Target, a bacterial methionine–tRNA ligase: MISIEDFLRVELRVAVIKHAEPHPNADKLLVLKIDAGDGNQERQIVAGIKNYYTPEELIGKQIVIVNNLAPSVIRGVESQGMLLAAKDAEKLAILTTEKNVQPGSGIQ

Starting antibody Fv: VH: EVQLVESGGGLVQPGGSLRLSCAASGFTLSFYGMNWVRQAPGKGLEWVGQIYNIFLVDTTHYAESVKGRFTISRDDSKNSLYLQMNSLKTEDTAVYYCARDTAYYTNIAYWGQGTTVTVSS VL: DIVMTQTPLSLSVTPGQPASISCKSSQSLLDNGGISFLNWVLQKPGQSPQRLIYEASNRDSGVPDRFSGSGSGTDFTLKISRVEAEDVGVYYCMQGVIKPTFGQGTKLEIK

Backbone model:
């Protein structure tokens, strides 16, 4: 079990995918440029969704990210957050909002 | 406390197969990138391959010298990492280490004690 | 692959004297934030490897402050200000920017 204080340490935000391309050094990863409400600055994240989504279908999709995840470098590419997805045996589905909200909106 | 314990090493003839195990304790193995690193007798360290964490869909990468012959897998119910080695060659003779990255990039922080594989006729 | 070159490959040091090990990478290990992804690893006799330094200059927990790492980009140095008997072993630099690679190792012995 975790406490409510443990959960509150995780900051979840809505972001919008602006660009997606294959990771240059990994077969199953995409590099995404996202708008997480940071003004004019796009954020970059790496996600393991290449086998489930084309870059084209991702543009404009609202996603849920862990906003306060420490930056990482994944096979030479910087990632500044993590999107959330649900997975079963055959499918992976990105978590999204049912209705559109502003990029950077908090999650309660 | 983080602990990694390798097992399954032994003597095998060229062309044979062997499966190494790495039992993890003190952390949830699937949340971290995991590596196999080997050391031939009297030689330096050589990276063998990695499996990413569950959040990067367990993607795997291998050194060219073992690609197609070695397979890394994970069993979450046993908190264990495996290295399946097929078509073994004498140059695969080494101590094999299981090693954990820091959470999100290849920055090996924790090493197991190693298990010895000898490929000889 | 990024080639890591260590010098010297062997070092014999009188106890209490300093030691210095160089590591050069074939490509820059610098990220956009100015951090170099270079680690130093020690393998003591009969033991498994253990990390000493990460990100070029940060000591791992429990590593004595007589160990220091410096350098950036392609040129890195590990220094031991006063060598002690427990420092004997083989020192490796390593990087994990894309595919992990190691230097050849530097064997440190007590003279």
């Amino acid at each position: 079990m975790i406490s409510i204080e443990d959960f509150l340490r995780v900051e979840l935000r809505v972001a919008v995918i602006k660009h997606a391309e294959p990771h240059p050094n990994a077969d199953k990863l995409l590099v995404l440029k996202i708008d997480a409400g940071d003004g004019n600055q796009e954020r970059q994240i790496v996600a393991g969704i290449k086998n489930y989504y084309t870059p084209e279908e991702l543009i404009g999709k609202q996603i849920v990210i862990v906003n306060n995840l420490a930056p990482s470098v994944i096979r030479g590419v910087e990632s500044q957050g993590m999107l959330l997805a649900a997975k079963d045996a055959e499918k992976l589905a990105i978590l999204t909002t049912e209705k559109n909200v502003q990029p950077g909106s908090g999650i309660q | 406390e983080v602990q990694l314990v390798e097992s399954g090493g032994g003597l095998v003839q060229p062309g044979g197969s062997l499966r190494l195990s790495c039992a993890a304790s003190g952390f949830t193995l699937s949340f971290y990138g995991m590596n196999w690193v080997r050391q031939a007798p009297g030689k330096g360290l050589e990276w063998v391959g990695q499996i990413y964490n569950i959040f990067l869909v367990d993607t795997t990468h291998y050194a060219e010298s073992v690609k197609g012959r070695f397979t890394i897998s994970r069993d979450d119910s046993k908190n264990s990492l495996y290295l399946q080695m097929n078509s073994l060659k004498t140059e695969d003779t080494a101590v094999y280490y299981c090693a954990r990255d820091t959470a999100y990039y290849t920055n090996i922080a924790y090493w197991g004690q190693g298990t010895t594989v000898t490929v000889s006729s | 692959d990024i080639v890591m070159t260590q010098t010297p490959l062997s070092l014999s040091v009188t106890p209490g004297q300093p030691a210095s090990i160089s590591c050069k990478s074939s490509q820059s290990l610098l990220d956009n934030g100015g951090i170099s992804f270079l680690n130093w690893v020690l393998q003591k006799p009969g033991q498994s490897p253990q990390r000493l330094i990460y990100e070029a200059s940060n000591r791992d927990s429990g590593v004595p402050d007589r160990f220091s790492g410096s350098g950036s980009g392609t040129d890195f140095t590990l220094k031991i200000s006063r060598v002690e008997a427990e420092d004997v072993g083989v020192y490796y630099c390593m990087q994990g920017v894309i595919k992990p690679t190691f230097g050849q190792g530097t064997k440190l012995e007590i003279k």

The site takes in target strand residues Ser72, Val73, Ile74, Glu78 and Met82, and loop residues including Asn25 to Leu29, Gly48, Arg75 and Gly76. Binder residues carry H: or L: for the heavy or light chain, target residues have no prefix, and numbering is sequential along each chain. Every structure and outcome here comes from computational prediction of the interface, not from measurement. Each round tests a variant against the current lead, the best design so far.

Round 1. Is H:Tyr104Asn in CDR-H3 positive, negative or null for affinity?

Result: Positive, by prediction, and the change is kept. Both residues rest against Ser72, but asparagine adds a backbone-to-backbone hydrogen bond with Val73. The smaller side chain may let the loop settle against the target strand.

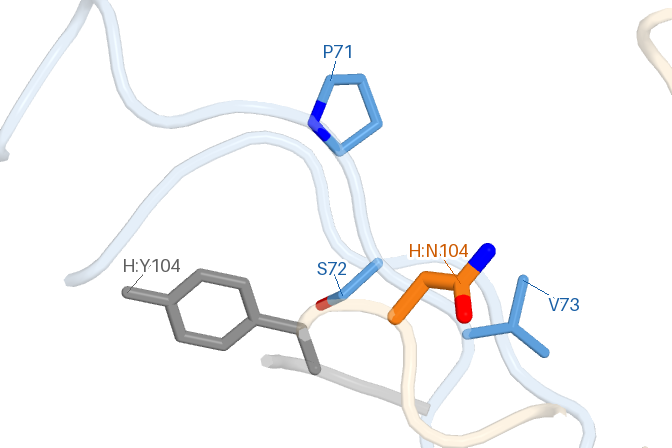
H:Tyr104Asn near Pro71, Ser72 and Val73, with the old binder laid onto the new pose, the old side chain gray, the new one orange and target residues blue. Throughout, dashed lines are the polar contacts of just the one model drawn; the text counts only contacts that most of the models share.

Round 2. Does L:Asn32Glu in CDR-L1 give the target a stronger partner than the current lead?

Result: No, a far weaker one is predicted, and the lead stands. Asparagine only grazes Glu78, and the variant cannot be placed reliably on the target. Repulsion between two neighbouring carboxylates is a plausible cause.

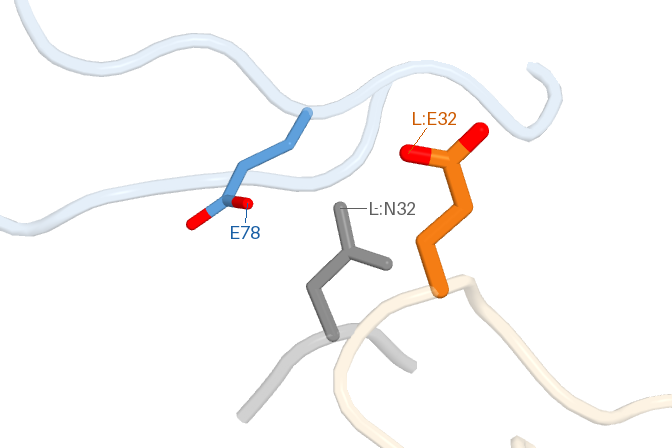
L:Asn32Glu beside target Glu78.

Round 3. Should you expect H:Tyr52Lys in CDR-H2 to leave binding intact, or alter it?

Result: Expect it to be much worse, so tyrosine stays. The tyrosine lies against Ile74 and Arg75 and hydrogen-bonds to the Arg75 backbone. Lysine yields no dependable pose, perhaps because it brings a positive charge close to the arginine.

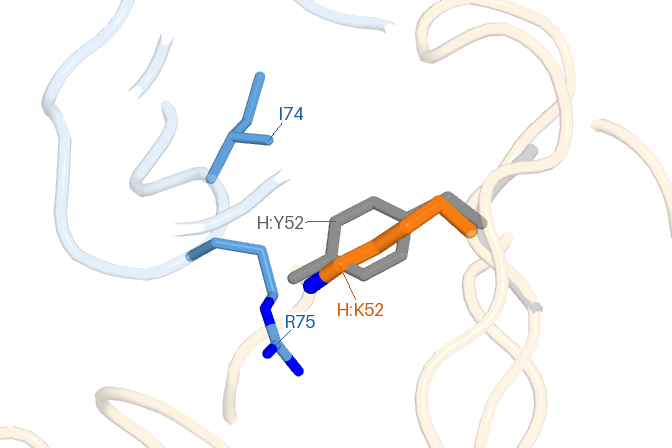
H:Tyr52Lys laid onto the earlier pose, with target Ile74 and Arg75.

Round 4. Can the CDR-L3 variant L:Ile98Ser out-bind the current lead?

Result: No, it is predicted to fall far short and is dropped. Isoleucine presses against Arg75 and hydrogen-bonds to it through the binder backbone, while the serine variant's placement is uncertain. A small polar group probably cannot replace the hydrocarbon surface supporting the arginine.

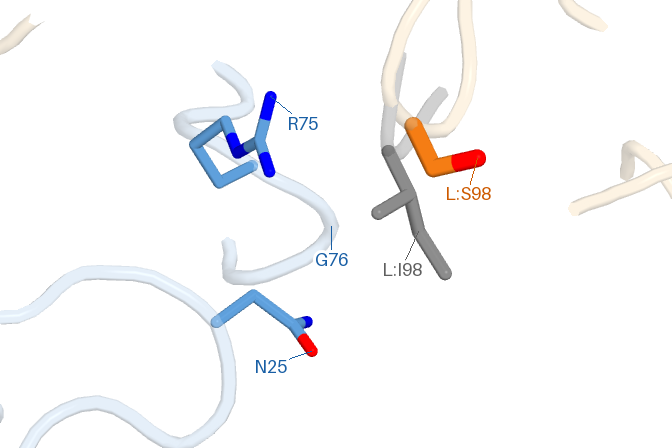
L:Ile98Ser laid onto the earlier pose, with target Asn25, Arg75 and Gly76.

Round 5. How would you rate H:Gln50Tyr in CDR-H2 for affinity: positive, negative or null?

Result: Strongly negative in the prediction, so glutamine remains. It makes only slight contact with Arg75 in the current lead, though the two share a hydrogen bond in the starting design. Tyrosine gives no trustworthy pose, and its rigid ring may crowd the arginine.

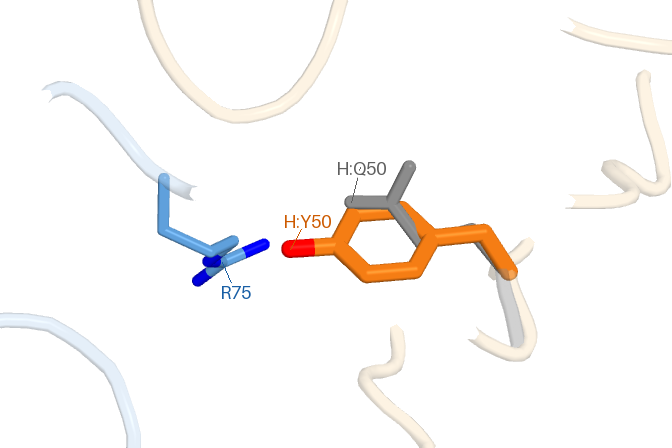
H:Gln50Tyr laid onto the earlier pose, with target Arg75.

Round 6. Would H:Thr106Val in CDR-H3 make a stronger partner for the target?

Result: No, a roughly equivalent one as modelled, and the lead is unchanged. These similarly shaped residues both contact Val73, suggesting that the threonine hydroxyl matters little. Elsewhere, H:Tyr52 loses its hydrogen bond to the Arg75 backbone without evident net cost.

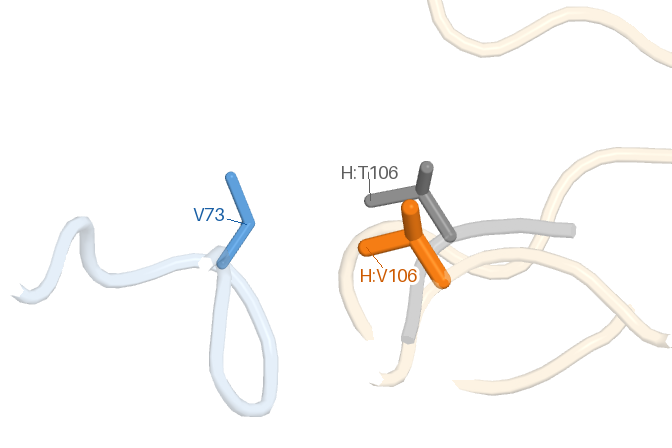
H:Thr106Val next to target Val73.

Round 7. Is L:Asp31Tyr in CDR-L1 likely to preserve binding, or shift it?

Result: It shifts predicted binding for the better and joins the lead. Aspartate has no lasting contact, whereas tyrosine meets Val73, Gly76 and Glu78. L:Asn32 gains packing and a backbone hydrogen bond with Glu78, and L:Val97 reaches Val73, although H:Tyr52 and L:Ile98 each lose a hydrogen bond with Arg75. Both the ring's broad surface and the removal of a negative charge near Glu78 may help.

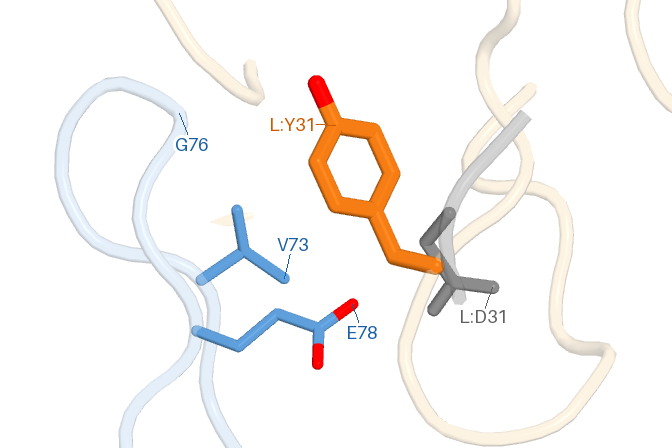
L:Asp31Tyr with target Val73, Gly76 and Glu78.

Round 8. Can L:Tyr31Phe bind more tightly than the current lead?

Result: No, the prediction is about a tie, and tyrosine is retained. Phenylalanine covers the same Val73, Gly76 and Glu78, so the ring appears to matter more than its hydroxyl.

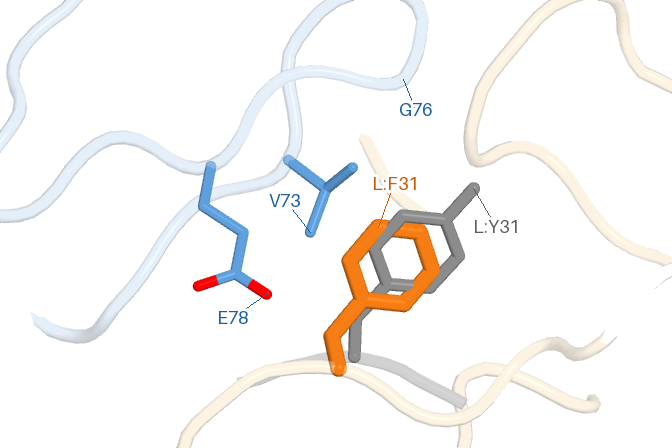
L:Tyr31Phe with target Val73, Gly76 and Glu78.

Round 9. Is the effect of H:Thr106Ile on affinity positive, negative or null?

Result: Null, as computed, so threonine stays. Isoleucine does not hold threonine's contact with Val73. The H:Gln50 hydrogen bond to Arg75 and the H:Tyr105 contact with Ile74 also disappear. The contacts do not explain why the variant holds level.

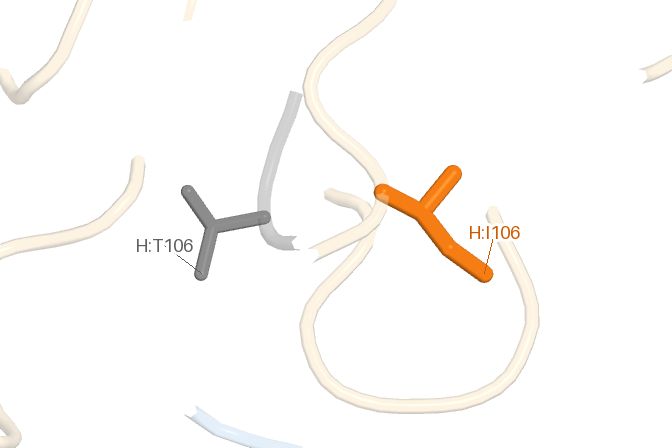
H:Thr106Ile with the old binder laid onto the new pose and no target residue near enough to draw.

Round 10. Does the target get a stronger partner from H:Val57Ala in CDR-H2?

Result: Yes, a stronger one is predicted, and it becomes the current lead. Valine touches Gly48, while alanine touches both Gly48 and Lys28. Trimming the branched side chain may let the binder sit closer to these target loops.

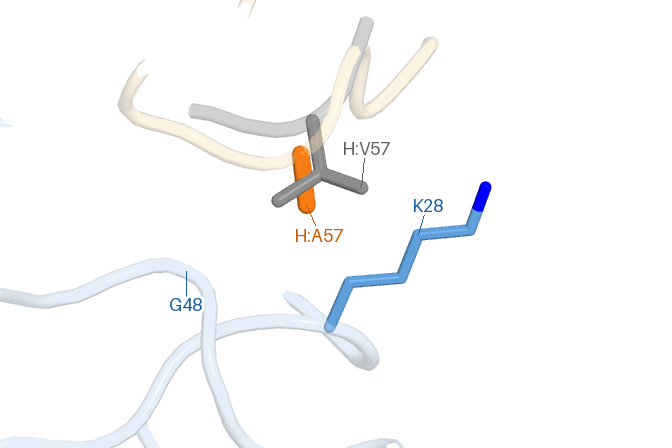
H:Val57Ala with target Lys28 and Gly48.

Round 11. Should you expect H:Tyr52Leu in CDR-H2, together with L:Lys99Tyr in CDR-L3, to leave binding intact or alter it?

Result: Expect an improvement, and both changes carry forward. H:Tyr52 rests on Arg75, whereas leucine only brushes Leu29 and Arg75. Position L:99 skims Arg75 before and after. L:Ile98 gains packing against Arg75, and L:Val97 loses a backbone hydrogen bond with it. Removing a positive charge near the arginine could help, and leucine avoids the charge that lysine brings to H:52, but neither change can be credited alone.

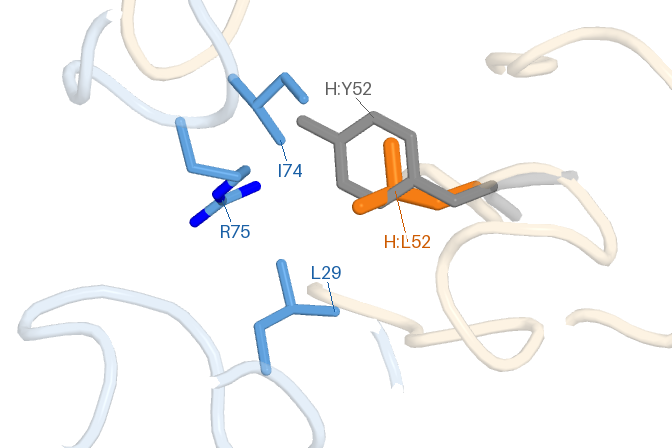
H:Tyr52Leu with target Leu29, Ile74 and Arg75.

Round 12. Can the CDR-L1 variant L:Phe37Met out-bind the current lead?

Result: No, it is modelled as about equal and is not adopted. Phenylalanine sits against Val73, which methionine scarcely reaches. L:Asn32 picks up a contact with Pro71, possibly offsetting the looser fit.

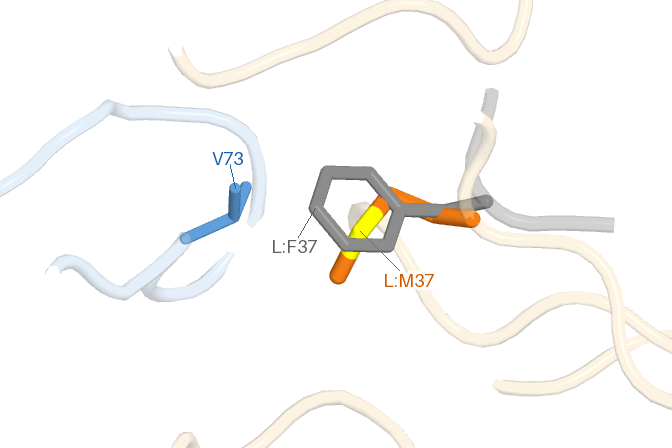
L:Phe37Met beside target Val73.

Round 13. Would you rate L:Tyr31Trp as positive, negative or null for affinity?

Result: Negative, by prediction, so tyrosine keeps its place. It contacts Val73 and Glu78 in the current lead, and tryptophan touches both plus Gly76. These contacts do not account for the decline, though the larger ring may fit less comfortably than tyrosine or phenylalanine.

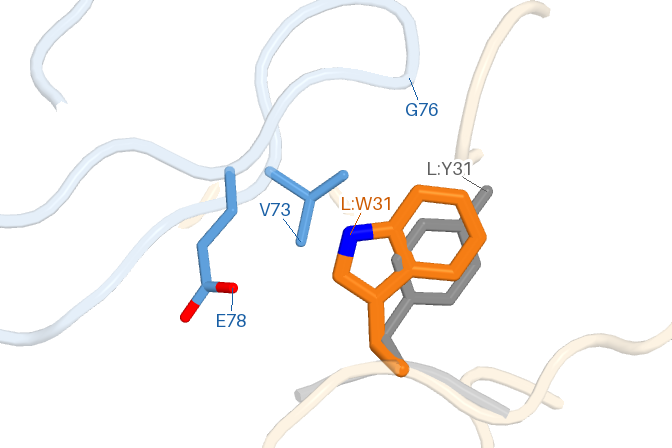
L:Tyr31Trp with target Val73, Gly76 and Glu78.

Round 14. Do H:Tyr105Glu in CDR-H3 and L:Ile98Leu in CDR-L3 together give the target a stronger partner?

Result: No, a comparable one is predicted, and neither is kept. Tyrosine lies against Ser72 and Ile74, while glutamate merely grazes Val73. Leucine keeps the packing with Arg75 and adds Asn25, but lacks isoleucine's backbone hydrogen bond to Arg75. Val73 gains a contact from L:Val97 and loses its backbone bond with H:Asn104. Gains and losses may cancel, but the two changes cannot be separated.

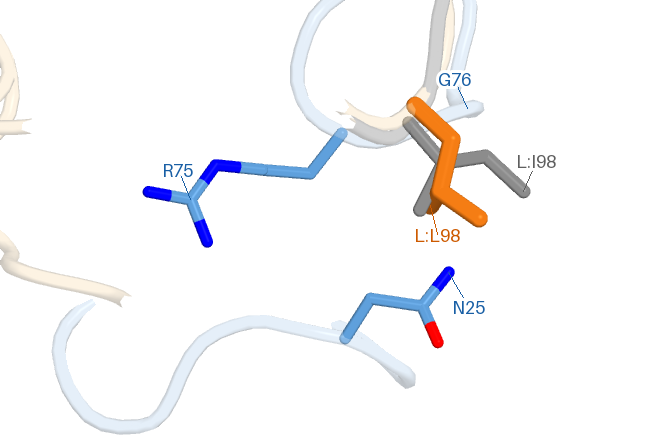
L:Ile98Leu with target Asn25, Arg75 and Gly76.

Round 15. Is H:Gly33Tyr in CDR-H1 likely to leave binding as it is, or alter it?

Result: Computed binding stays about the same, and glycine remains. Glycine has no stable contact, and tyrosine only just reaches Ile74. H:Leu56 gains Val46, and H:Asn104 trades its Val73 hydrogen bond for bonds with Ala70 and Ser72. Meanwhile H:Tyr105 loses Ile74 and H:Thr106 loses Val73. The added bulk seems to rearrange CDR-H3 contacts without net benefit.

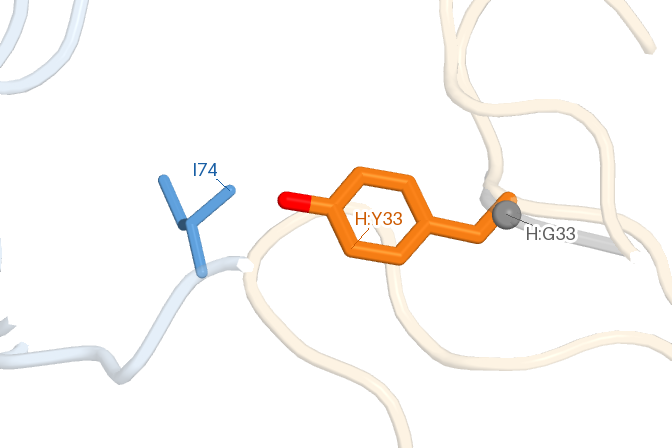
H:Gly33Tyr near target Ile74.

The best design overall is the lead from round 11, carrying H:Tyr52Leu, H:Val57Ala, H:Tyr104Asn, L:Asp31Tyr and L:Lys99Tyr. It is predicted to bind far better than the start, and its interface is modelled with confidence.

Final design: VH: EVQLVESGGGLVQPGGSLRLSCAASGFTLSFYGMNWVRQAPGKGLEWVGQILNIFLADTTHYAESVKGRFTISRDDSKNSLYLQMNSLKTEDTAVYYCARDTANYTNIAYWGQGTTVTVSS VL: DIVMTQTPLSLSVTPGQPASISCKSSQSLLYNGGISFLNWVLQKPGQSPQRLIYEASNRDSGVPDRFSGSGSGTDFTLKISRVEAEDVGVYYCMQGVIYPTFGQGTKLEIK

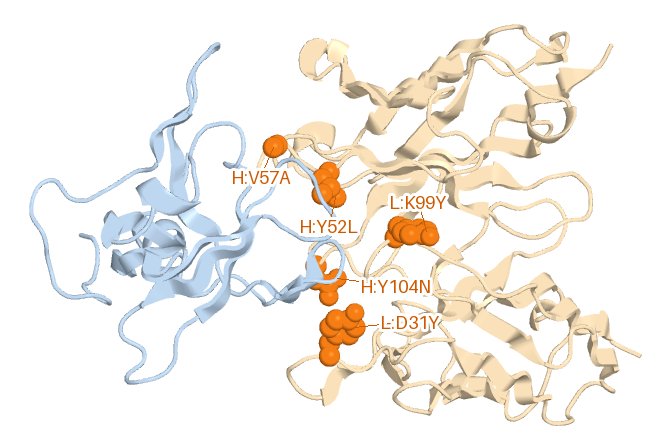
The whole final complex, with the target pale blue, the binder pale orange and side chains that differ from the start as orange spheres.

The predictions favor a binder that follows the strand from Ser72 to Ile74 and surrounds Arg75. Along the strand, they prefer asparagine to tyrosine at H:104, where the backbone pairs with Val73. H:Tyr105, H:Thr106 and L:Phe37 supply packing and appear to tolerate some substitution. Around Arg75, the favored design has hydrogen bonds from H:Gln50 and framework H:His61 and a branched hydrophobic residue at L:98, while L:Val97 pairs with the Gly76 backbone. Leucine at H:52 and tyrosine at L:99 are favored as a pair.

Near Glu78, the predictions favor a single aromatic ring at L:31 and a neutral, hydrogen-bonding asparagine at L:32. Against Lys28 and Gly48 they favor a small alanine at H:57, with H:Thr59 also meeting Lys28 and the hydrophobic H:Phe55 and H:Leu56 covering Met82, Leu29 and Ile74. They weigh against tryptophan at L:31, and heavily against glutamate at L:32, lysine at H:52, tyrosine at H:50 and serine at L:98.